Target, translation initiation factor IF-1 2: MAKDDVIQMQGEVIENLPNATFRVKLENGHVVLGHISGKMRMHYIRILPGDKVTVELTPYDLSRARIVFRAK

Starting antibody Fv, with heavy (HC) and light (LC) chains each numbered sequentially: VH: QVQLQQSGPRLVRPSQTLSLTCAISGDSVTNEDYFWSWIRQSPSRGLEWLGRTYFDLGRVDDYAVSVKSRITVNPDTSRNQFTLQLNSVTPEDTALYYCARQAQKRDGMAATFGYWGQGTLVTVSS VL: QSALTQPASVSGSPGQSITISCTGTSSGGVIFSVVSWYQQHPDKAPKVLLYEVSKRPSGVSSRFSGSKSGNTASLTISGLQAEDQADYHCSSLTRMLQTVFGGGTKLTVL

A model of the two together, with the target as the first chain:
Amino acid sequence: MAKDDVIQMQGEVIENLPNATFRVKLENGHVVLGHISGKMRMHYIRILPGDKVTVELTPYDLSRARIVFRAK
Amino acid sequence: QVQLQQSGPRLVRPSQTLSLTCAISGDSVTNEDYFWSWIRQSPSRGLEWLGRTYFDLGRVDDYAVSVKSRITVNPDTSRNQFTLQLNSVTPEDTALYYCARQAQKRDGMAATFGYWGQGTLVTVSS
Amino acid sequence: QSALTQPASVSGSPGQSITISCTGTSSGGVIFSVVSWYQQHPDKAPKVLLYEVSKRPSGVSSRFSGSKSGNTASLTISGLQAEDQADYHCSSLTRMLQTVFGGGTKLTVL
Repeated sequence: MAKDDVIQMQGEVIENLPNATFRVKLENGHVVLGHISGKMRMHYIRILPGDKVTVELTPYDLSRARIVFRAK
Repeated sequence: QVQLQQSGPRLVRPSQTLSLTCAISGDSVTNEDYFWSWIRQSPSRGLEWLGRTYFDLGRVDDYAVSVKSRITVNPDTSRNQFTLQLNSVTPEDTALYYCARQAQKRDGMAATFGYWGQGTLVTVSS
Repeated sequence: QSALTQPASVSGSPGQSITISCTGTSSGGVIFSVVSWYQQHPDKAPKVLLYEVSKRPSGVSSRFSGSKSGNTASLTISGLQAEDQADYHCSSLTRMLQTVFGGGTKLTVL
């Protein structure tokens, strides 16, 4: 995937869902289904409603994003 | 085959609310693969996206920054339609209004408006 | 402010090729990998001509082609025909997931 195809946005986790997925409201109000990155899973990062996160989307699927960072 | 049929008044007085309806056949307003959008067209601004509604584990709405304080896009699942409400209109809101289905995913031509309503010319005038 | 700029008008003769540009600013945040193009005849709704820069939906002539370079997308119509006389609009997403349209280009076939 080309560098200009990755959209990075800030968001807030609004709901935990099964299978390490999360409903995330993005800074523009758009809601996506977030899944945690493999790196975050390997480090056992826990994500709770209210957490501020950074996500990556592609313009080719606006309903899903990869959670790549959790802010403290 | 998907078809979008618009209805609503063509004349609205300043300060009133502009309301339009888009009836959907051949698809469902709750189809999670698509956004349901309103777009308007005027000589001075060309095509202008106003906002959309869609379902993703519940209803979600996104609005253009230019109108977000005045706009609501409502789905009506029982009638399989969606509506535009634009409050406090001025003559600057005179335009040809379209509803359109916008794909979310690459398989449906992501970000692209594949089906459009027939258009409704709305005049805002005393 | 508008994120996409198109020429107001272009013209060509039957059989010729023409190109319509769609240019953003570096600060506009437009994602050019998903630029789409729409053809609009008078009193008709726009119709998809190209998506993802250069892909044609089923039923669209191979005379229509697209490309991008930097902050510019281009629509090229080869073998110009009288029926190509229409308005042409570019569109894409911004990095804040807003949809934006260019101002439109009126093509006249002489």

Every structure and every effect on binding described here was predicted by computation rather than measured.

## Mutant 1: HC Leu57Gly + Gln104Lys

HC Leu57 in CDR-H2 hydrogen-bonded through its backbone to target Arg23, while HC Gln104 in CDR-H3 only grazed target Tyr60 through Ser63. Predicted affinity increased, and this became the running best. HC Gly57 kept little contact with target Arg23, but HC Lys104 formed a backbone-to-backbone hydrogen bond with target Leu62. That bond may have helped, though neither mutation was tested alone.

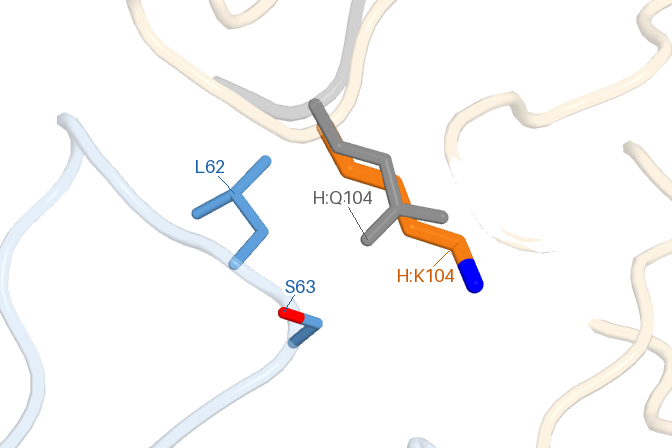
HC Gln104Lys beside target Leu62 and Ser63, with the old side chain gray, the new one orange and target residues blue. Dashes in these pictures mark polar contacts in a single prediction; the text counts only contacts that most of the models share.

## Mutant 2: HC Lys104Pro

HC Lys104 paired its backbone with that of target Leu62. The mutant was predicted to bind worse than the running best. Proline kept the bond, so the cost probably came from losing the lysine side chain or constraining the loop.

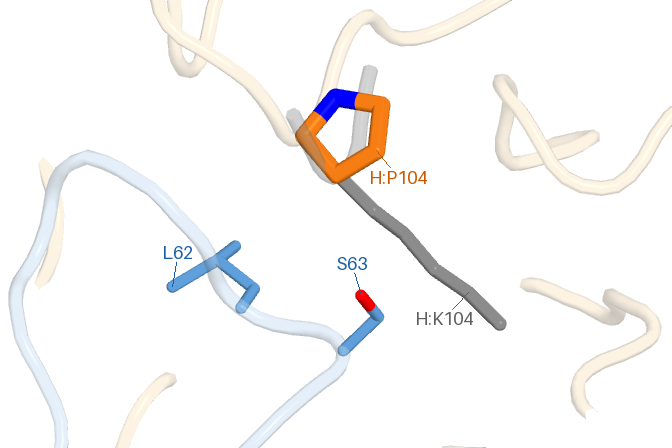
HC Lys104Pro with target Leu62 and Ser63.

## Mutant 3: LC Arg95Lys + Leu97Asn

In CDR-L3, LC Arg95 hydrogen-bonded to the target Val6 backbone, and LC Leu97 lay against target Met9 and His30. The pair was predicted to be harmful. LC Lys95 met target Asp4 and the Gln8 backbone, and LC Asn97 touched target Ile7 and Met9. Target His30 gained HC Asp56 as a partner but lost its HC Phe35 packing and HC Tyr54 hydrogen bond. This rearrangement may explain the loss, which could not be assigned to either mutation.

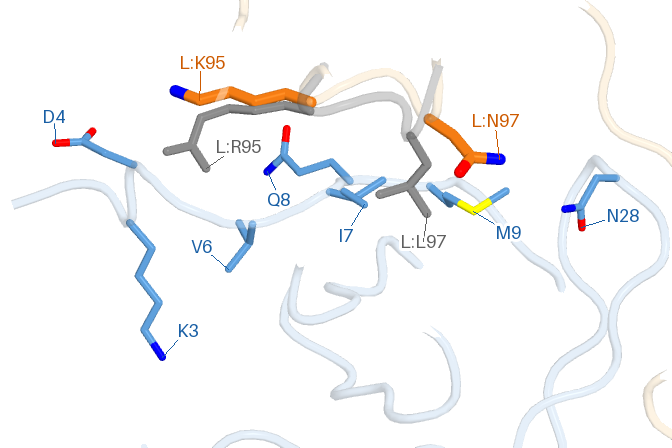
LC Arg95Lys + Leu97Asn, with the old binder overlaid on the new pose, near target Asp4, Val6, Ile7, Gln8 and Met9.

## Mutant 4: HC Lys104Ser

HC Lys104 held its main-chain bond to target Leu62. With serine, predicted affinity decreased. The bond survived here too, suggesting that the lysine side chain mattered, beyond any stiffness from proline.

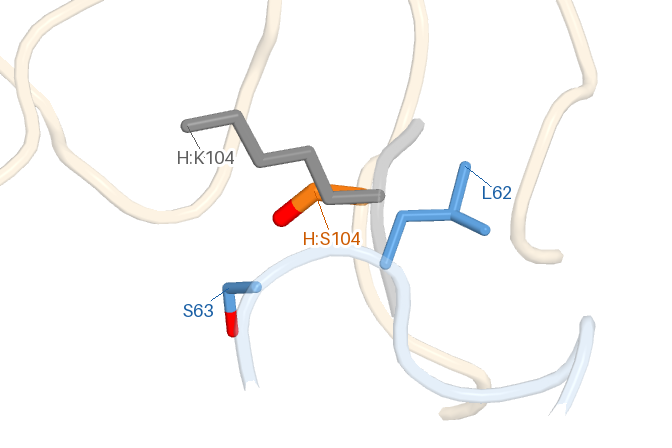
HC Lys104Ser with target Leu62 and Ser63.

## Mutant 5: LC Met96Asn

LC Met96 rested against target Met9, Glu27 and Asn28, and its backbone bonded to that asparagine. Predicted affinity was essentially unchanged, and the running best stood. LC Asn96 kept only the backbone bond, so the methionine's packing apparently added little.

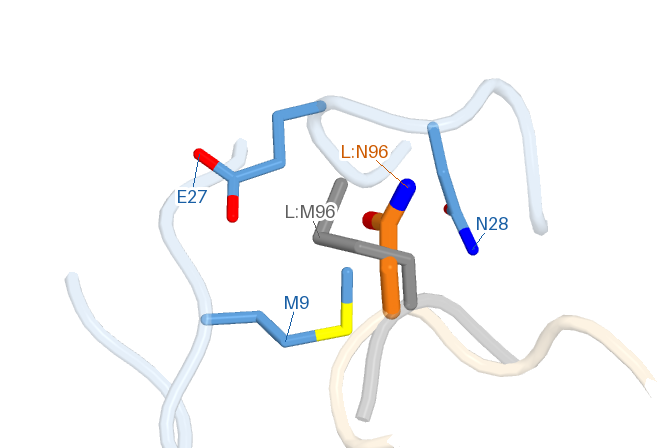
LC Met96Asn with target Met9, Glu27 and Asn28.

## Mutant 6: LC Val34Tyr

LC Val34 in CDR-L1 sat against target Pro59 and Tyr60. The mutant was expected to be a far weaker binder. The complex could not be modelled reliably, leaving no new contacts to interpret. Tyrosine was plausibly too large for the space valine filled.

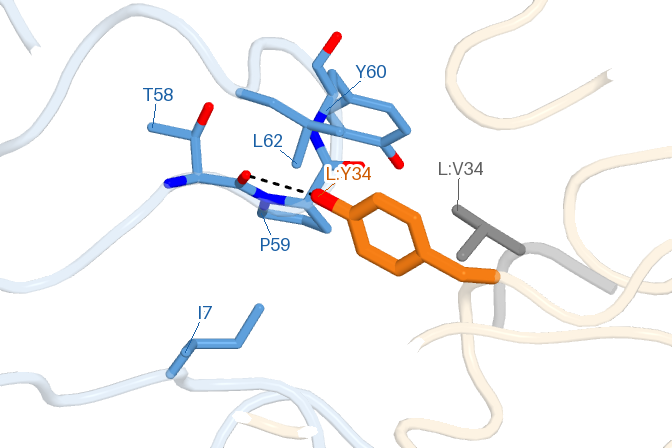
LC Val34Tyr with target Ile7, Thr58, Pro59, Tyr60 and Leu62.

## Mutant 7: HC Asp56Leu

HC Asp56 in CDR-H2 made a salt bridge and a backbone hydrogen bond with target Arg23 and touched target Val31. Predicted affinity increased greatly, and the mutation was carried forward. Leucine gave up the salt bridge, kept the backbone bond and spread across target Val31, Val32 and Leu33. Covering this hydrophobic strand was probably worth more than the charge pair.

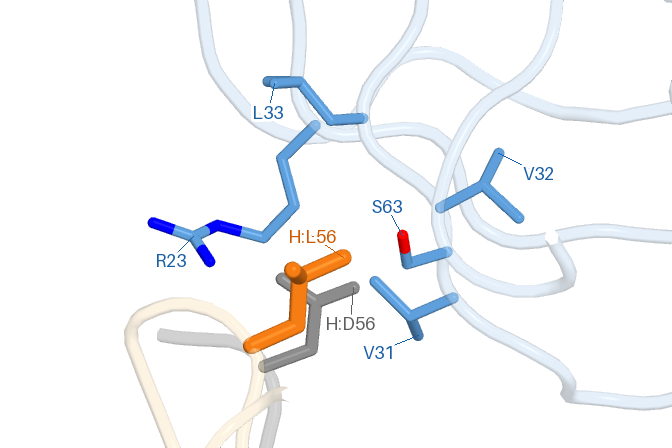
HC Asp56Leu with target Arg23, Val31, Val32 and Leu33.

## Mutant 8: LC Met96Trp

LC Met96 still touched target Met9, Glu27 and Asn28. The mutation was predicted to be harmless but brought no gain and was not kept. Tryptophan lay against target Met9 and Glu27 and retained the backbone bond to target Asn28, while LC Arg95 lost its bond to target Val6. Extra bulk seemed to offer no net benefit.

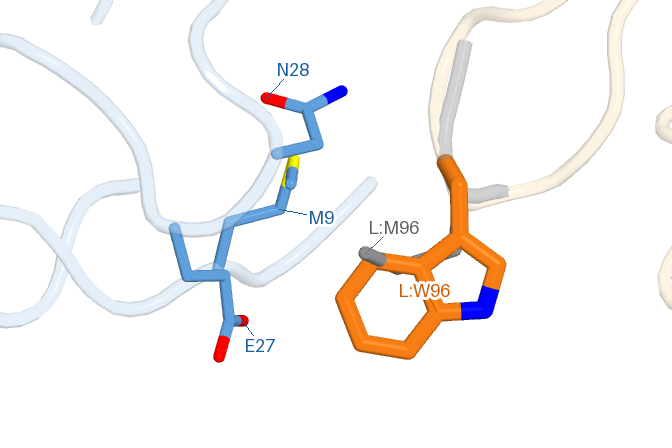
LC Met96Trp with target Met9, Glu27 and Asn28.

## Mutant 9: HC Leu56Trp

HC Leu56 covered target Val31 through Leu33 and bonded through its backbone to target Arg23. Tryptophan was predicted to destabilize the complex. It kept the strand contacts and reached target Ser63, but lost the backbone bond. The larger ring may have displaced the loop.

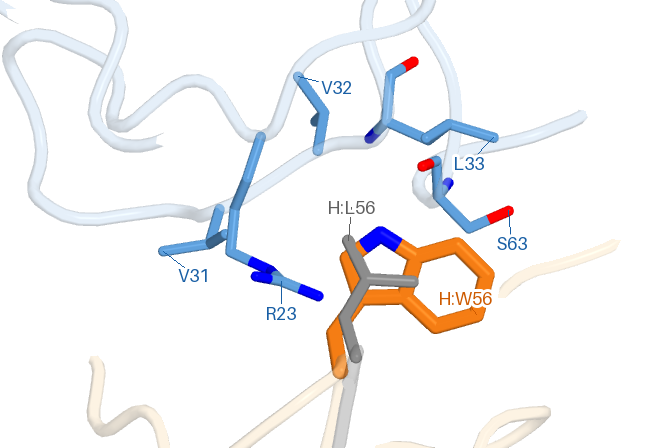
HC Leu56Trp with target Arg23, Val31, Val32, Leu33 and Ser63.

## Mutant 10: HC Gly58Asp

HC Gly58 in CDR-H2 only brushed target Arg23. The mutant was predicted to bind about as well as the running best, so glycine stayed. Aspartate formed a salt bridge with that arginine, perhaps offset by the cost of stripping water from both charges.

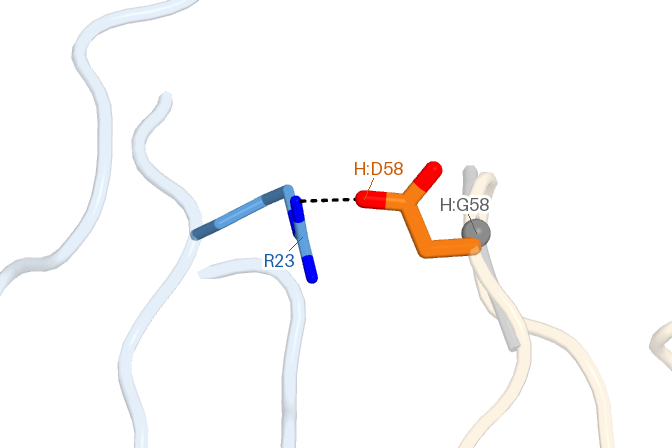
HC Gly58Asp with target Arg23.

## Mutant 11: HC Lys104Thr

HC Lys104 remained bonded to the target Leu62 backbone. The threonine mutant was expected to be a weaker binder. The bond persisted, HC Lys105 gained a salt bridge to target Asp61 and a hydrogen bond to target Ser63, and HC Asp62 packed against target His30. These gains did not explain the decline, which again suggested a preference for lysine.

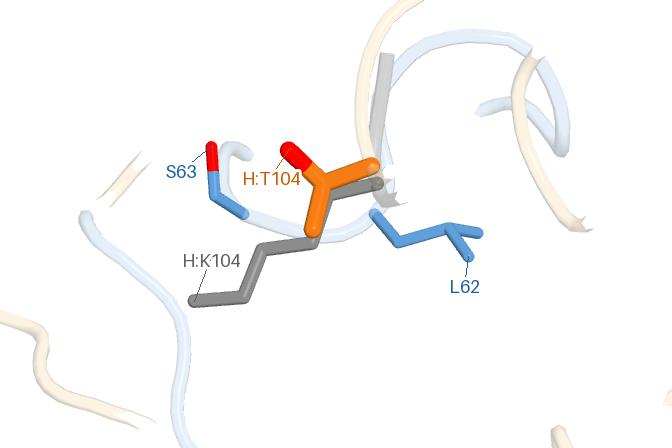
HC Lys104Thr with target Leu62 and Ser63.

## Mutant 12: HC Tyr54Asp + LC Arg95His

HC Tyr54 in CDR-H2 packed against target His30 and hydrogen-bonded to it and to the target Val31 backbone. LC Arg95 bonded to the backbone of target Asp4 and Val6. Predicted affinity decreased sharply. Both replacements scarcely reached the target, although HC Lys104 gained packing with target Leu62, and LC Ser33 with target Tyr60. Losing both sets of hydrogen bonds was the likely cause, with each mutation's share unknown.

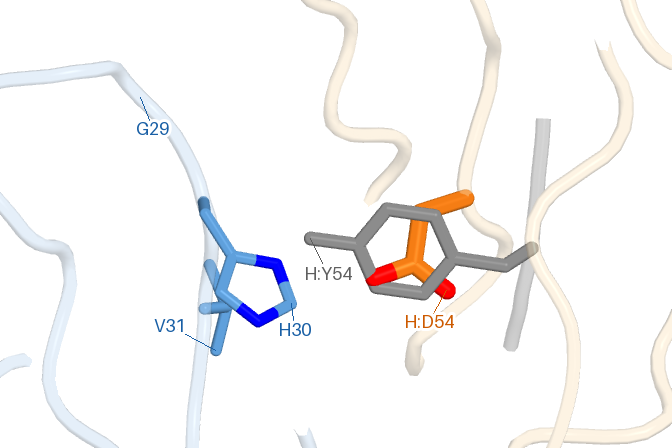
HC Tyr54Asp with target Gly29, His30 and Val31.

## Mutant 13: HC Phe55Tyr

HC Phe55 in CDR-H2 had no lasting contact with the target. The mutation was predicted to be neutral and was set aside. Tyrosine made none either, so its hydroxyl presumably found no target partner.

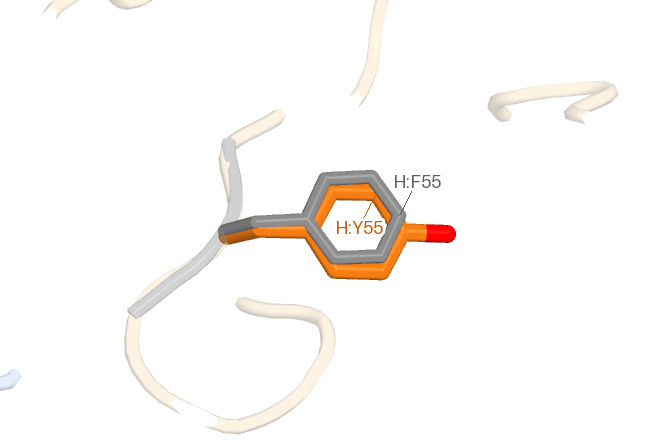
HC Phe55Tyr, with no target residue near enough to draw.

## Mutant 14: HC Val60Ala

HC Val60 in CDR-H2 leaned on target Val31. Alanine was predicted to stabilize the complex and joined the running best. It preserved that contact, while framework residue HC Asp62 gained packing against target His30. The smaller side chain may have let the surfaces settle closer.

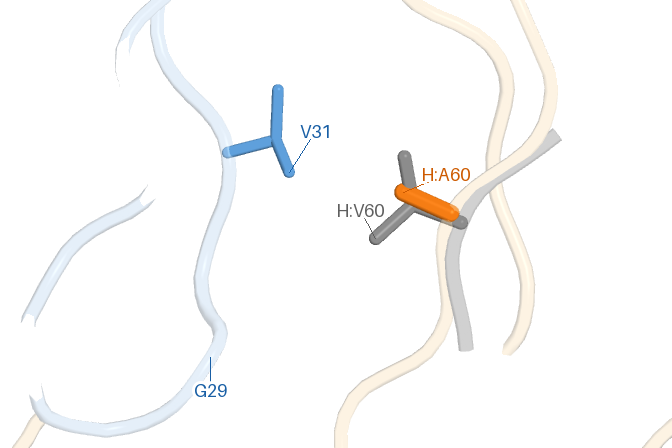
HC Val60Ala with target Gly29 and Val31.

## Mutant 15: LC Leu97Tyr

LC Leu97 contacted target Met9 and His30. Predicted affinity stayed about level, and leucine was retained. Tyrosine touched target Ile7, His30, Leu57 and Leu62 and bonded to the target Thr58 backbone, while the HC Arg59 backbone bonded to target Arg23. However, LC Arg95 lost its bond to target Asp4, and LC Met96 left target Met9. Gains and losses may have cancelled.

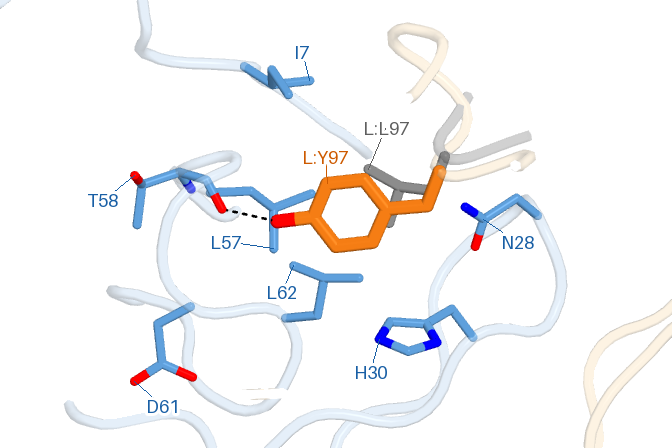
LC Leu97Tyr with target Ile7, His30, Leu57, Thr58 and Leu62.

## Mutant 16: LC Met96Trp

With HC Ala60 in place, LC Met96 lay against target Met9 and Asn28. Tryptophan was again predicted to be harmless without helping, and was not adopted. It touched target Met9 and Glu27, while LC Arg95 lost its bond to target Asp4. The backbone bond to target Asn28 persisted, which may explain this position's tolerance.

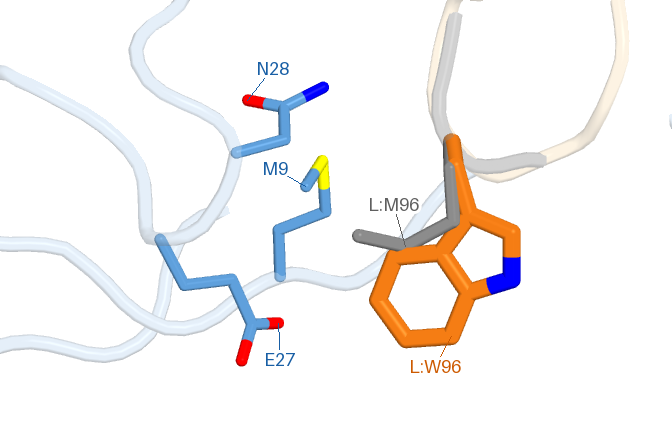
LC Met96Trp beside target Met9, Glu27 and Asn28.

## Mutant 17: LC Ser33Asn

LC Ser33 in CDR-L1 hydrogen-bonded to target Asp5 and Tyr60. The mutant was predicted to bind about equally well, leaving the running best unchanged. Asparagine kept both bonds and added packing against target Tyr60, possibly balanced by LC Arg95 losing its bond to target Asp4.

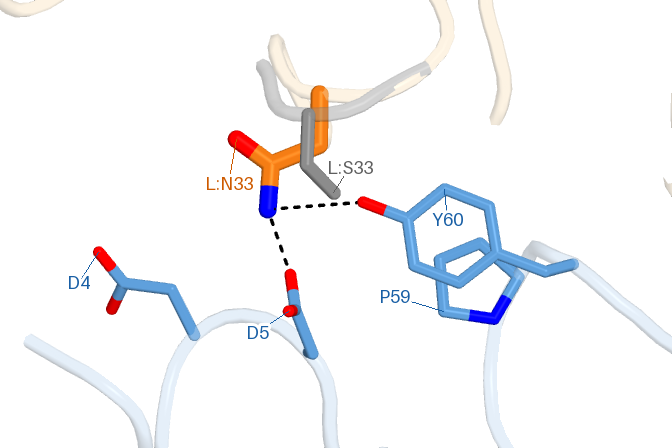
LC Ser33Asn with target Asp4, Asp5, Pro59 and Tyr60.

## Overall best

Mutant 14 was the overall best, carrying HC Asp56Leu + Leu57Gly + Val60Ala + Gln104Lys and an unchanged LC. It was predicted to bind far better than the starting design, with a confidently modelled interface.

Final sequences: VH: QVQLQQSGPRLVRPSQTLSLTCAISGDSVTNEDYFWSWIRQSPSRGLEWLGRTYFLGGRADDYAVSVKSRITVNPDTSRNQFTLQLNSVTPEDTALYYCARQAKKRDGMAATFGYWGQGTLVTVSS VL: QSALTQPASVSGSPGQSITISCTGTSSGGVIFSVVSWYQQHPDKAPKVLLYEVSKRPSGVSSRFSGSKSGNTASLTISGLQAEDQADYHCSSLTRMLQTVFGGGTKLTVL

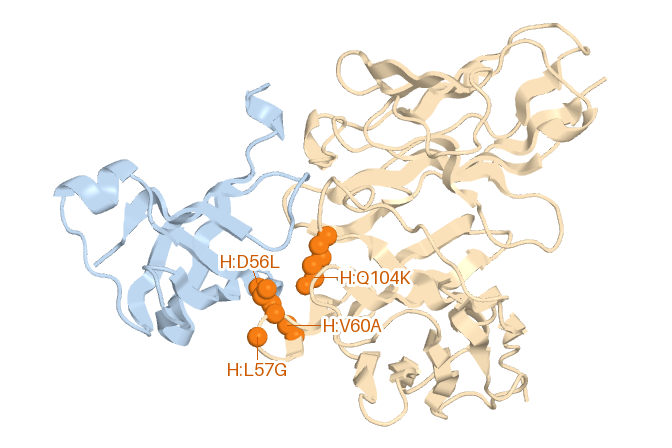
The whole final complex, with the target pale blue, the binder pale orange and side chains that differ from the start as orange spheres.

## What the predictions favored

Along the target strand from His30 to Leu33, the predictions favored a medium-sized hydrophobic side chain at HC 56, where leucine outdid aspartate and tryptophan, and a small one at HC 60. Aromatic HC Phe35 and Tyr54, together with HC Asp62, held target His30.

At the target loop from Pro59 to Ser63, they favored lysine at HC 104 and compact valine at LC 34. HC Arg106 and Ala110 and LC Glu52 surrounded target Tyr60 but were never varied, while LC 33 accepted either serine or asparagine as its hydrogen-bonding partner. Near the target's N-terminus, long, polar LC Arg95 reached the backbone and hydrophobic LC Leu97 covered target Met9. Tyrosine also served at LC 97, and LC 96 tolerated both asparagine and tryptophan.

The predictions argued against bulky aromatics at LC 34 and HC 56, against proline, serine or threonine at HC 104, and against both paired mutations that replaced LC Arg95 and broke the HC Tyr54 hydrogen bonds. They rewarded well-fitted hydrophobic packing more than salt bridges to target Arg23 or simply adding contacts.